# Design review: an antibody Fv against ClpS

The target is the ATP-dependent Clp protease adapter protein ClpS from an unclassified Rhizobium.

Target sequence (residues unprefixed): MSDNDIALKPKARSKPKLDRPKLYKVILVNDDFTPREFVIMVLKAVFRMSEETGYRVMLTAHKLGTSVVVVCAKDIAETKAKEAVDFGKEAGFPLMFVTEPEE

Starting Fv (heavy H: and light L:, each numbered sequentially): VH: EVQLQESGPSLVKPSQTLSLTCSVTGDSVRSGSWNWIRKFPGNKLEYMGYIFRFGFTSYNPSLESRISITRDTSKNQYYLQLNSVTTEDTATYFCARLARRGGEDYWGQGTTLTVSS VL: QAVVTQESALTTSPGETVTLTCRSSTGPITKNQVINWVQEKPDHLFTGLIGGTTIRFPGVPARFSGSLIGDKAALTITGAQTEDEAIYFCALMSFPLVVFGGGTKLTVL

This is the structural model for those sequences.
Amino acid sequence: MSDNDIALKPKARSKPKLDRPKLYKVILVNDDFTPREFVIMVLKAVFRMSEETGYRVMLTAHKLGTSVVVVCAKDIAETKAKEAVDFGKEAGFPLMFVTEPEE
Amino acid sequence: EVQLQESGPSLVKPSQTLSLTCSVTGDSVRSGSWNWIRKFPGNKLEYMGYIFRFGFTSYNPSLESRISITRDTSKNQYYLQLNSVTTEDTATYFCARLARRGGEDYWGQGTTLTVSS
Amino acid sequence: QAVVTQESALTTSPGETVTLTCRSSTGPITKNQVINWVQEKPDHLFTGLIGGTTIRFPGVPARFSGSLIGDKAALTITGAQTEDEAIYFCALMSFPLVVFGGGTKLTVL
């Protein structure tokens, strides 16, 4: 619920200082070495996904190369991505999550 | 300071199941990765596998049909089970916390297991 | 499935520099691979020396260093001491497993 798009393309949020913070995607990047079960475990633990949603996200990354995990504020996106990458590092996998602006 | 100590039988008969315990102090088995390694006569080391957060395990493919690594976080212990042993499983077994991307290595003293009739 | 190969034995003298090597059957060891080094002394006393191919673990004497030389990983002991007599294993930190070399018996005479 990106919350505040009540009016479609508002008449130019008339004041620049009142713009919402930009949102960022956290993106799972596929690799050939991290086991599927491990990817799902991280998606559940860090991003609070259900098993089913985690499986779907993992499978999308496997098929398409990447999968969007969540869209949120920049600081949260970067923190969650780092936390997830650190789980991979600790377990010995090259698990990769990146962030990029939604626009 | 992290310390690891192996315990279990020193002798097991062929076809039985080997069960070993690693007791850990100075850190929690809930976090990090906790490994089993064995050293055969002749100085050959074999990595057997580990247990990681949330109970995730990864095993050497050569052992995958016979090995199980589990843990008990309330006792701060983790375990090795190896089914259907043969004399080729005679080795010194070590538990270890191995650095993969940082941190430090910690090794137990090892426990020698002989598989013999 | 990788095989990691080390010299079976090397002899050096106190004060000399000695280099142990580690080679992988799957190709050159580059910055994209990670090699750890571990020392074994009697009786089954394993001590980690090097992680991340080049990083000494805390408390490891400065005479130990890890590097890449050509297509191999190397452990160099600069100014070997008699207490350095031990077996040295390299470990390829392969995903998710670890592949140990056969170990090098270092004698310091």
């Amino acid at each position: 619920m990106s919350d505040n798009d009540i009016a479609l393309k508002p008449k130019a949020r008339s004041k620049p200082k009142l713009d919402r913070p930009k949102l960022y995607k956290v993106i799972l990047v596929n690799d050939d070495f991290t086991p599927r079960e491990f990817v799902i475990m991280v998606l559940k633990a860090v991003f609070r996904m259900s098993e089913e949603t985690g499986y779907r996200v993992m499978l999308t990354a496997h098929k398409l190369g990447t999968s969007v995990v969540v869209v949120c504020a920049k600081d949260i996106a970067e923190t969650k991505a780092k936390e997830a990458v650190d789980f991979g590092k600790e377990a010995g996998f090259p698990l990769m999550f990146v962030t990029e602006p939604e626009e | 300071e992290v310390q690891l100590q192996e315990s279990g039988p020193s002798l097991v008969k062929p076809s039985q199941t080997l069960s070993l315990t690693c007791s850990v102090t100075g850190d929690s088995v809930r976090s990090g990765s906790w490994n089993w390694i064995r050293k055969f006569p002749g100085n050959k080391l074999e990595y057997m596998g580990y247990i990681f957060r949330f109970g995730f395990t990864s095993y050497n493919p050569s052992l995958e049909s016979r090995i199980s690594i589990t843990r008990d976080t309330s006792k701060n212990q983790y375990y090795l089970q190896l089914n259907s042993v043969t004399t080729e499983d005679t080795a010194t077994y070590f538990c270890a916390r191995l650095a993969r991307r940082g941190g430090e290595d910690y090794w137990g003293q090892g426990t020698t297991l002989t598989v013999s009739s | 499935q990788a095989v990691v190969t080390q010299e079976s034995a090397l002899t050096t003298s106190p004060g000399e520099t000695v280099t142990l090597t580690c080679r992988s059957s799957t190709g050159p060891i580059t910055k994209n691979q990670v090699i750890n080094w571990v020392q074994e002394k009697p009786d089954h006393l394993f001590t980690g020396l090097i992680g991340g191919t080049t990083i000494r673990f805390p408390g490891v004497p400065a005479r130990f260093s890890g590097s890449l030389i050509g297509d191999k990983a190397a452990l160099t002991i600069t100014g070997a001491q008699t207490e350095d007599e031990a077996i040295y294993f390299c470990a390829l930190m392969s995903f998710p497993l670890v592949v140990f070399g056969g170990g090098t018996k270092l004698t310091v005479l």

Every structure and outcome here reflects a computed view of the interface, not a laboratory measurement.

## Round 1

Two substitutions enter together: S to L at position H:33 and P to Y at position L:96. The starting design has no reliable pose, so the old contacts are unknown. The pair is predicted to favor binding and becomes the current lead. H:L33 grazes target E90 and A91, and L:Y96 grazes E37; neither can be credited alone.

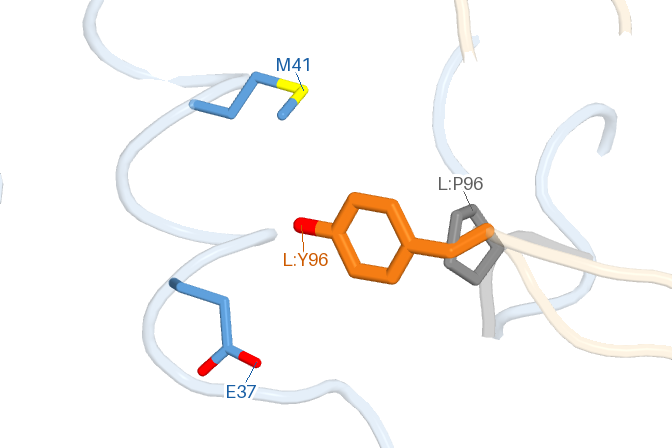
P to Y at L:96 near target E37 and M41, with the old binder overlaid on the new pose (old side chain gray, new orange, target blue). Here and below, any dashes link polar atoms that lie close in one sampled model; only those that persist from model to model count as bonds in the text.

## Round 2

F to I at position L:95 replaces a ring resting against target F38, M41, A91 and F93. The variant's predicted binding falls far below the current lead's. No dependable pose emerges, perhaps because the smaller, branched isoleucine cannot span this hydrophobic patch.

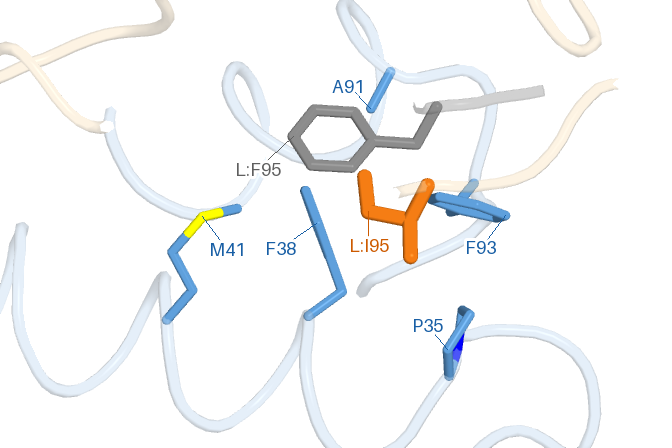
F to I at L:95, with target P35, F38, M41, A91 and F93.

## Round 3

V to F at position L:34 enlarges a residue with no consistent target contact. This binder is predicted to outbind the current lead and replaces it. The ring reaches target G92, plausibly filling space that valine leaves empty. Elsewhere, H:F54 gains V46 and L:K31 engages F33 and the D32 backbone, while H:R101 leaves F93 and L:N32 leaves F33.

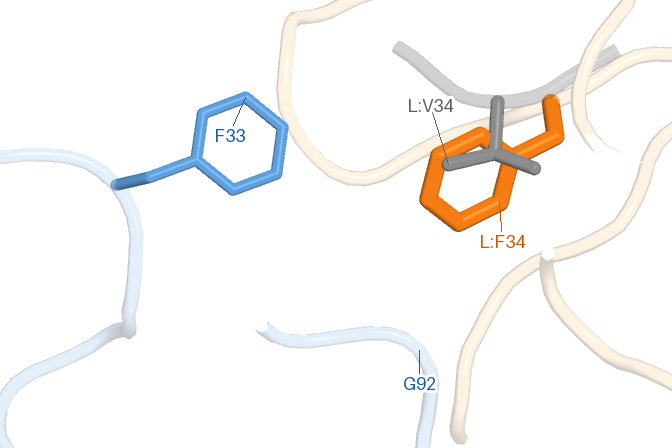
V to F at L:34, with target F33 and G92.

## Round 4

R to K at position H:53 accompanies F to L at position L:95. The arginine forms salt bridges with target E83 and E90 and touches F87; the phenylalanine covers F38, M41, A91 and F93. Computed binding is greatly weakened relative to the current lead. The pose becomes uncertain, and either the lost ring or lysine's shorter reach could be responsible.

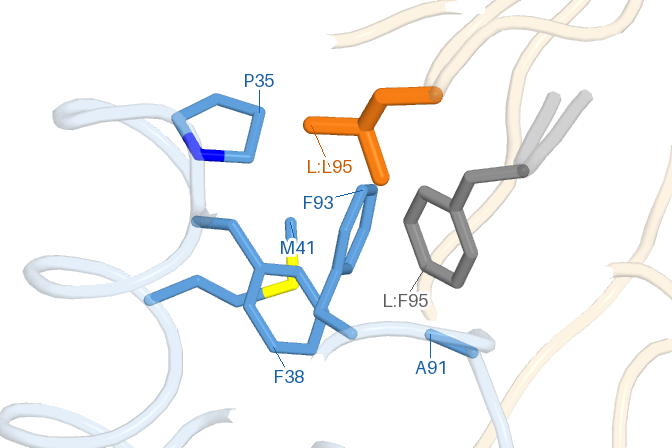
F to L at L:95, with target P35, F38, M41, A91 and F93.

## Round 5

M to R at position L:93 changes a residue without lasting target contact. The predicted result is a loss of binding relative to the current lead. No reliable pose remains, and contacts do not explain why; the new charge may disturb the binder's own packing.

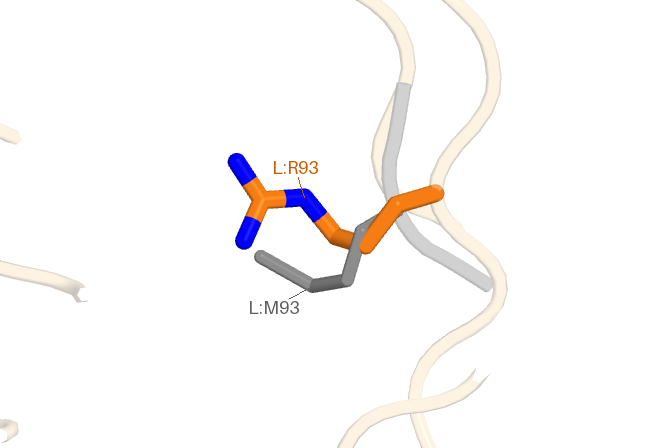
M to R at L:93, with the variant overlaid on the earlier pose and no target residue near enough to show.

## Round 6

F to K at position L:95 puts a flexible, charged side chain in place of the ring on target F38, M41, A91 and F93. Predicted affinity improves, making this the current lead.

The pose shifts: lysine lies along target F33, T34 and P35, near the like charge of R36. H:F52 picks up F38 and M41, and H:L33 settles against A91, while H:F54 loses V46, H:R100 loses A91 and L:K31 loses its hydrogen bond. Unlike isoleucine or leucine, lysine may favor the loop beside acidic D32, leaving the hydrophobic patch to the heavy chain.

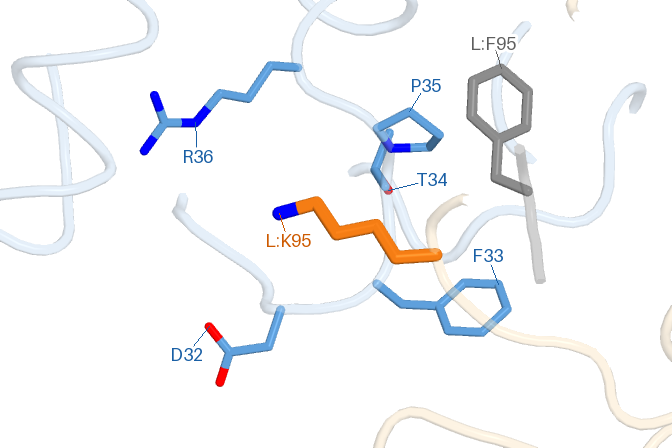
F to K at L:95 beside target D32 through R36, with the old binder overlaid on the new pose.

## Round 7

N to K at position L:32 alters a residue touching target D32. The substitution is expected to favor binding and joins the current lead. Lysine keeps that contact, H:R100 gains a hydrogen bond to the target G92 backbone, and L:K95 no longer sits close to R36. Attraction to D32 may contribute, although no salt bridge appears.

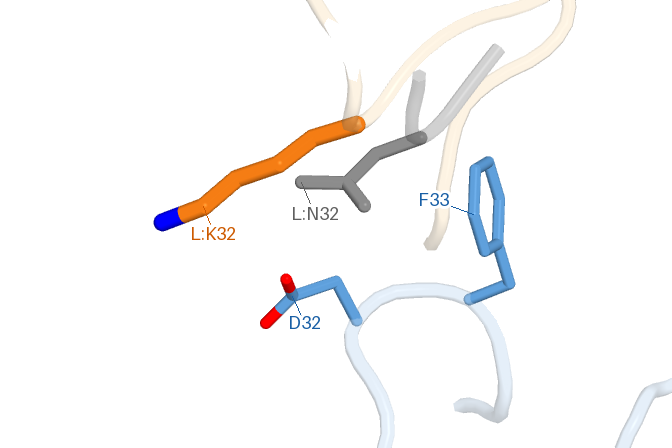
N to K at L:32, with target D32 and F33.

## Round 8

A to N at position H:99 replaces a small residue that makes no regular target contact. Modelled binding underperforms the current lead by a wide margin. Asparagine only brushes target K89 and G92, the H:R100 hydrogen bond disappears, and contacts around D32 and F33 rearrange. The larger polar group probably displaces CDR-H3.

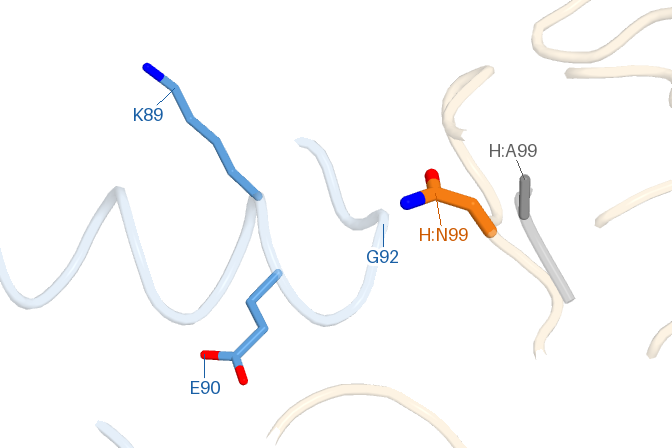
A to N at H:99, with target K89, E90 and G92.

## Round 9

F to L at position H:54 trims a side chain contacting target M41, A45 and F87. This binder roughly matches the current lead in predicted binding, and phenylalanine stays. Leucine skims A45 and F87, and L:Y96 loses a hydrogen bond to the R36 backbone. Close packing at H:54 therefore seems dispensable.

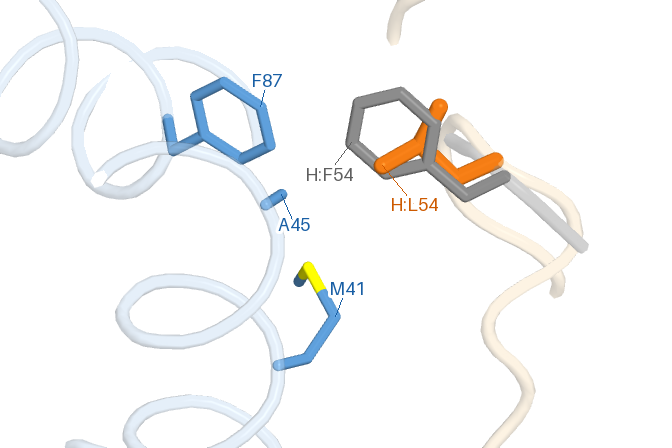
F to L at H:54, with target M41, A45 and F87.

## Round 10

R to A at position H:101 truncates a side chain lying against target F33. The computed result is a large loss of binding relative to the current lead. Alanine scarcely reaches G92, L:K32 leaves D32, and the hydrogen bonds to the G92 and R36 backbones vanish. Arginine's long side chain may brace both binder chains against the target.

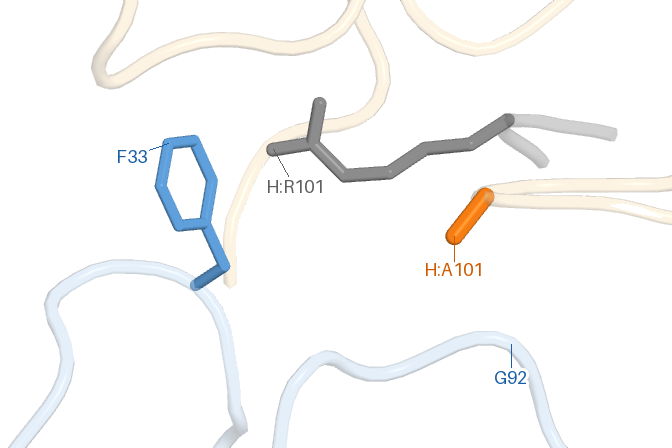
R to A at H:101, with target F33 and G92.

## Round 11

R to W at position H:100 replaces a residue that contacts target G92 and F93 and hydrogen-bonds to the G92 backbone. Predicted affinity is severely compromised relative to the current lead. Tryptophan makes only glancing contact with A91 and G92; L:F34 gains P94, but L:Y96 loses P35 and R36. The rigid ring apparently cannot reproduce arginine's bonding geometry.

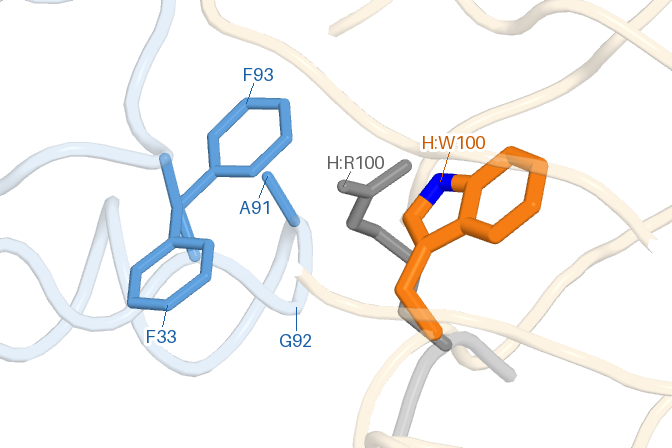
R to W at H:100, with target F33, A91, G92 and F93.

## Round 12

R to L at position H:100 exchanges the same arginine, on target G92 and F93, for an aliphatic residue. This is predicted to strongly disfavor binding compared with the current lead. The binder has no reliable placement. Together with tryptophan, leucine suggests that hydrophobic bulk cannot replace a long, flexible hydrogen-bond donor here.

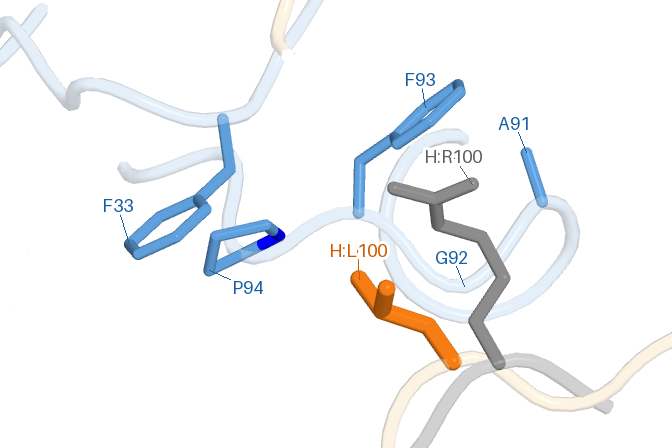
R to L at H:100, with target F33 and A91 through P94.

## Round 13

F to V at position L:34 restores the starting residue where the ring now meets target F33. The variant's predicted binding underperforms the current lead. Valine holds no stable contact, and although H:R101 gains P94, the hydrogen bonds to G92 and R36 and the L:K32 contact with D32 are lost. As in round 3, the ring's reach seems to matter.

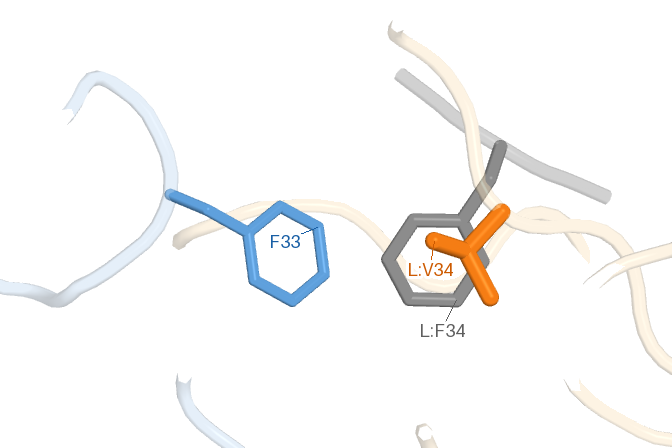
F to V at L:34, with target F33.

## Round 14

L to W at position H:33 enlarges the residue against target A91. This binder is predicted to fall far short of the current lead. Its pose is unresolved, possibly because the indole is too bulky to sit so near the target helix.

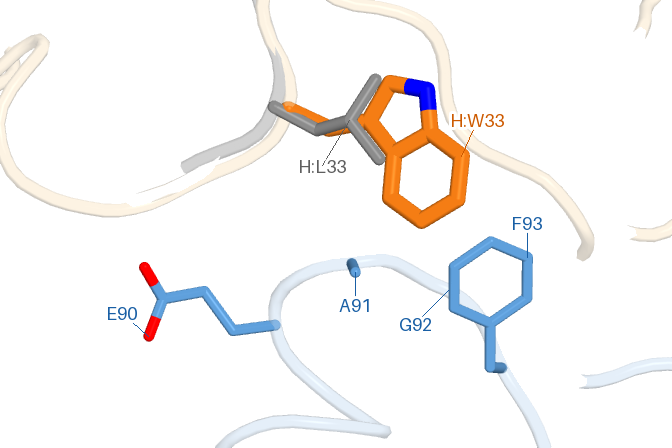
L to W at H:33 near target E90 through F93, with the variant overlaid on the earlier pose.

## Round 15

F to N at position H:56 replaces a ring covering target E37, F38 and M41. Modelled binding is sharply weakened relative to the current lead. No trustworthy pose results; a small amide is probably poor cover for this largely nonpolar surface.

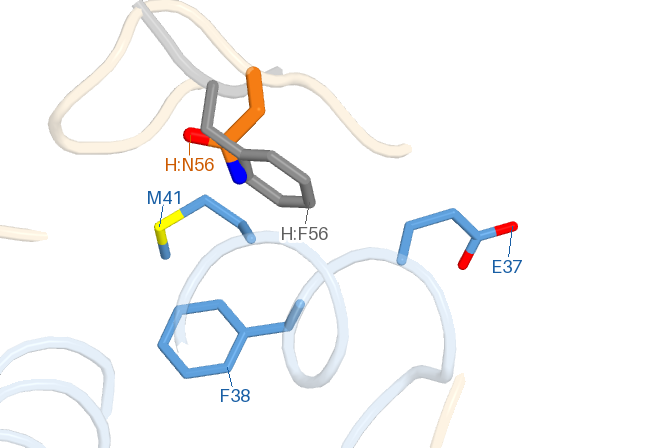
F to N at H:56, with target E37, F38 and M41.

## The final design and what ClpS wants

The best design is the round 7 lead, carrying H:L33, L:K32, L:F34, L:K95 and L:Y96. Its predicted binding is far better than the start's, with moderate confidence in the interface.

Final sequence: VH: EVQLQESGPSLVKPSQTLSLTCSVTGDSVRSGLWNWIRKFPGNKLEYMGYIFRFGFTSYNPSLESRISITRDTSKNQYYLQLNSVTTEDTATYFCARLARRGGEDYWGQGTTLTVSS VL: QAVVTQESALTTSPGETVTLTCRSSTGPITKKQFINWVQEKPDHLFTGLIGGTTIRFPGVPARFSGSLIGDKAALTITGAQTEDEAIYFCALMSKYLVVFGGGTKLTVL

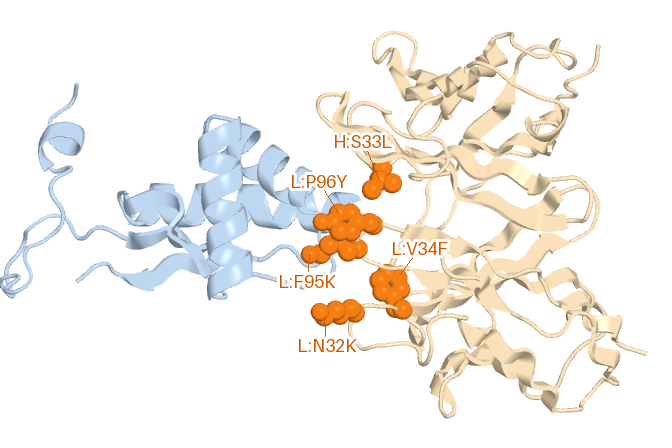
The final complex, with the target pale blue, the binder pale orange and side chains that differ from the start as orange spheres.

On the target's helices, the predictions favor aromatic cover of F38 and M41, supplied by H:F52 and H:F56, and a medium-sized hydrophobic residue at H:33 against A91. H:54 accepts phenylalanine or leucine. H:R53 forms a salt bridge with E90, though its contribution is never isolated.

On the target's loops, they favor arginine at H:100 for the G92 backbone, arginine at H:101 and phenylalanine at L:34 against F33, and lysines at L:32 and L:95 near D32. L:Y96 adds a hydrogen bond to the R36 backbone.

The predictions argue against replacing either of these CDR-H3 arginines, and against tryptophan at H:33, asparagine at H:56 or H:99, and valine at L:34. Arginine at L:93 and isoleucine at L:95 are also disfavored, though both are examined only before the pose shifts.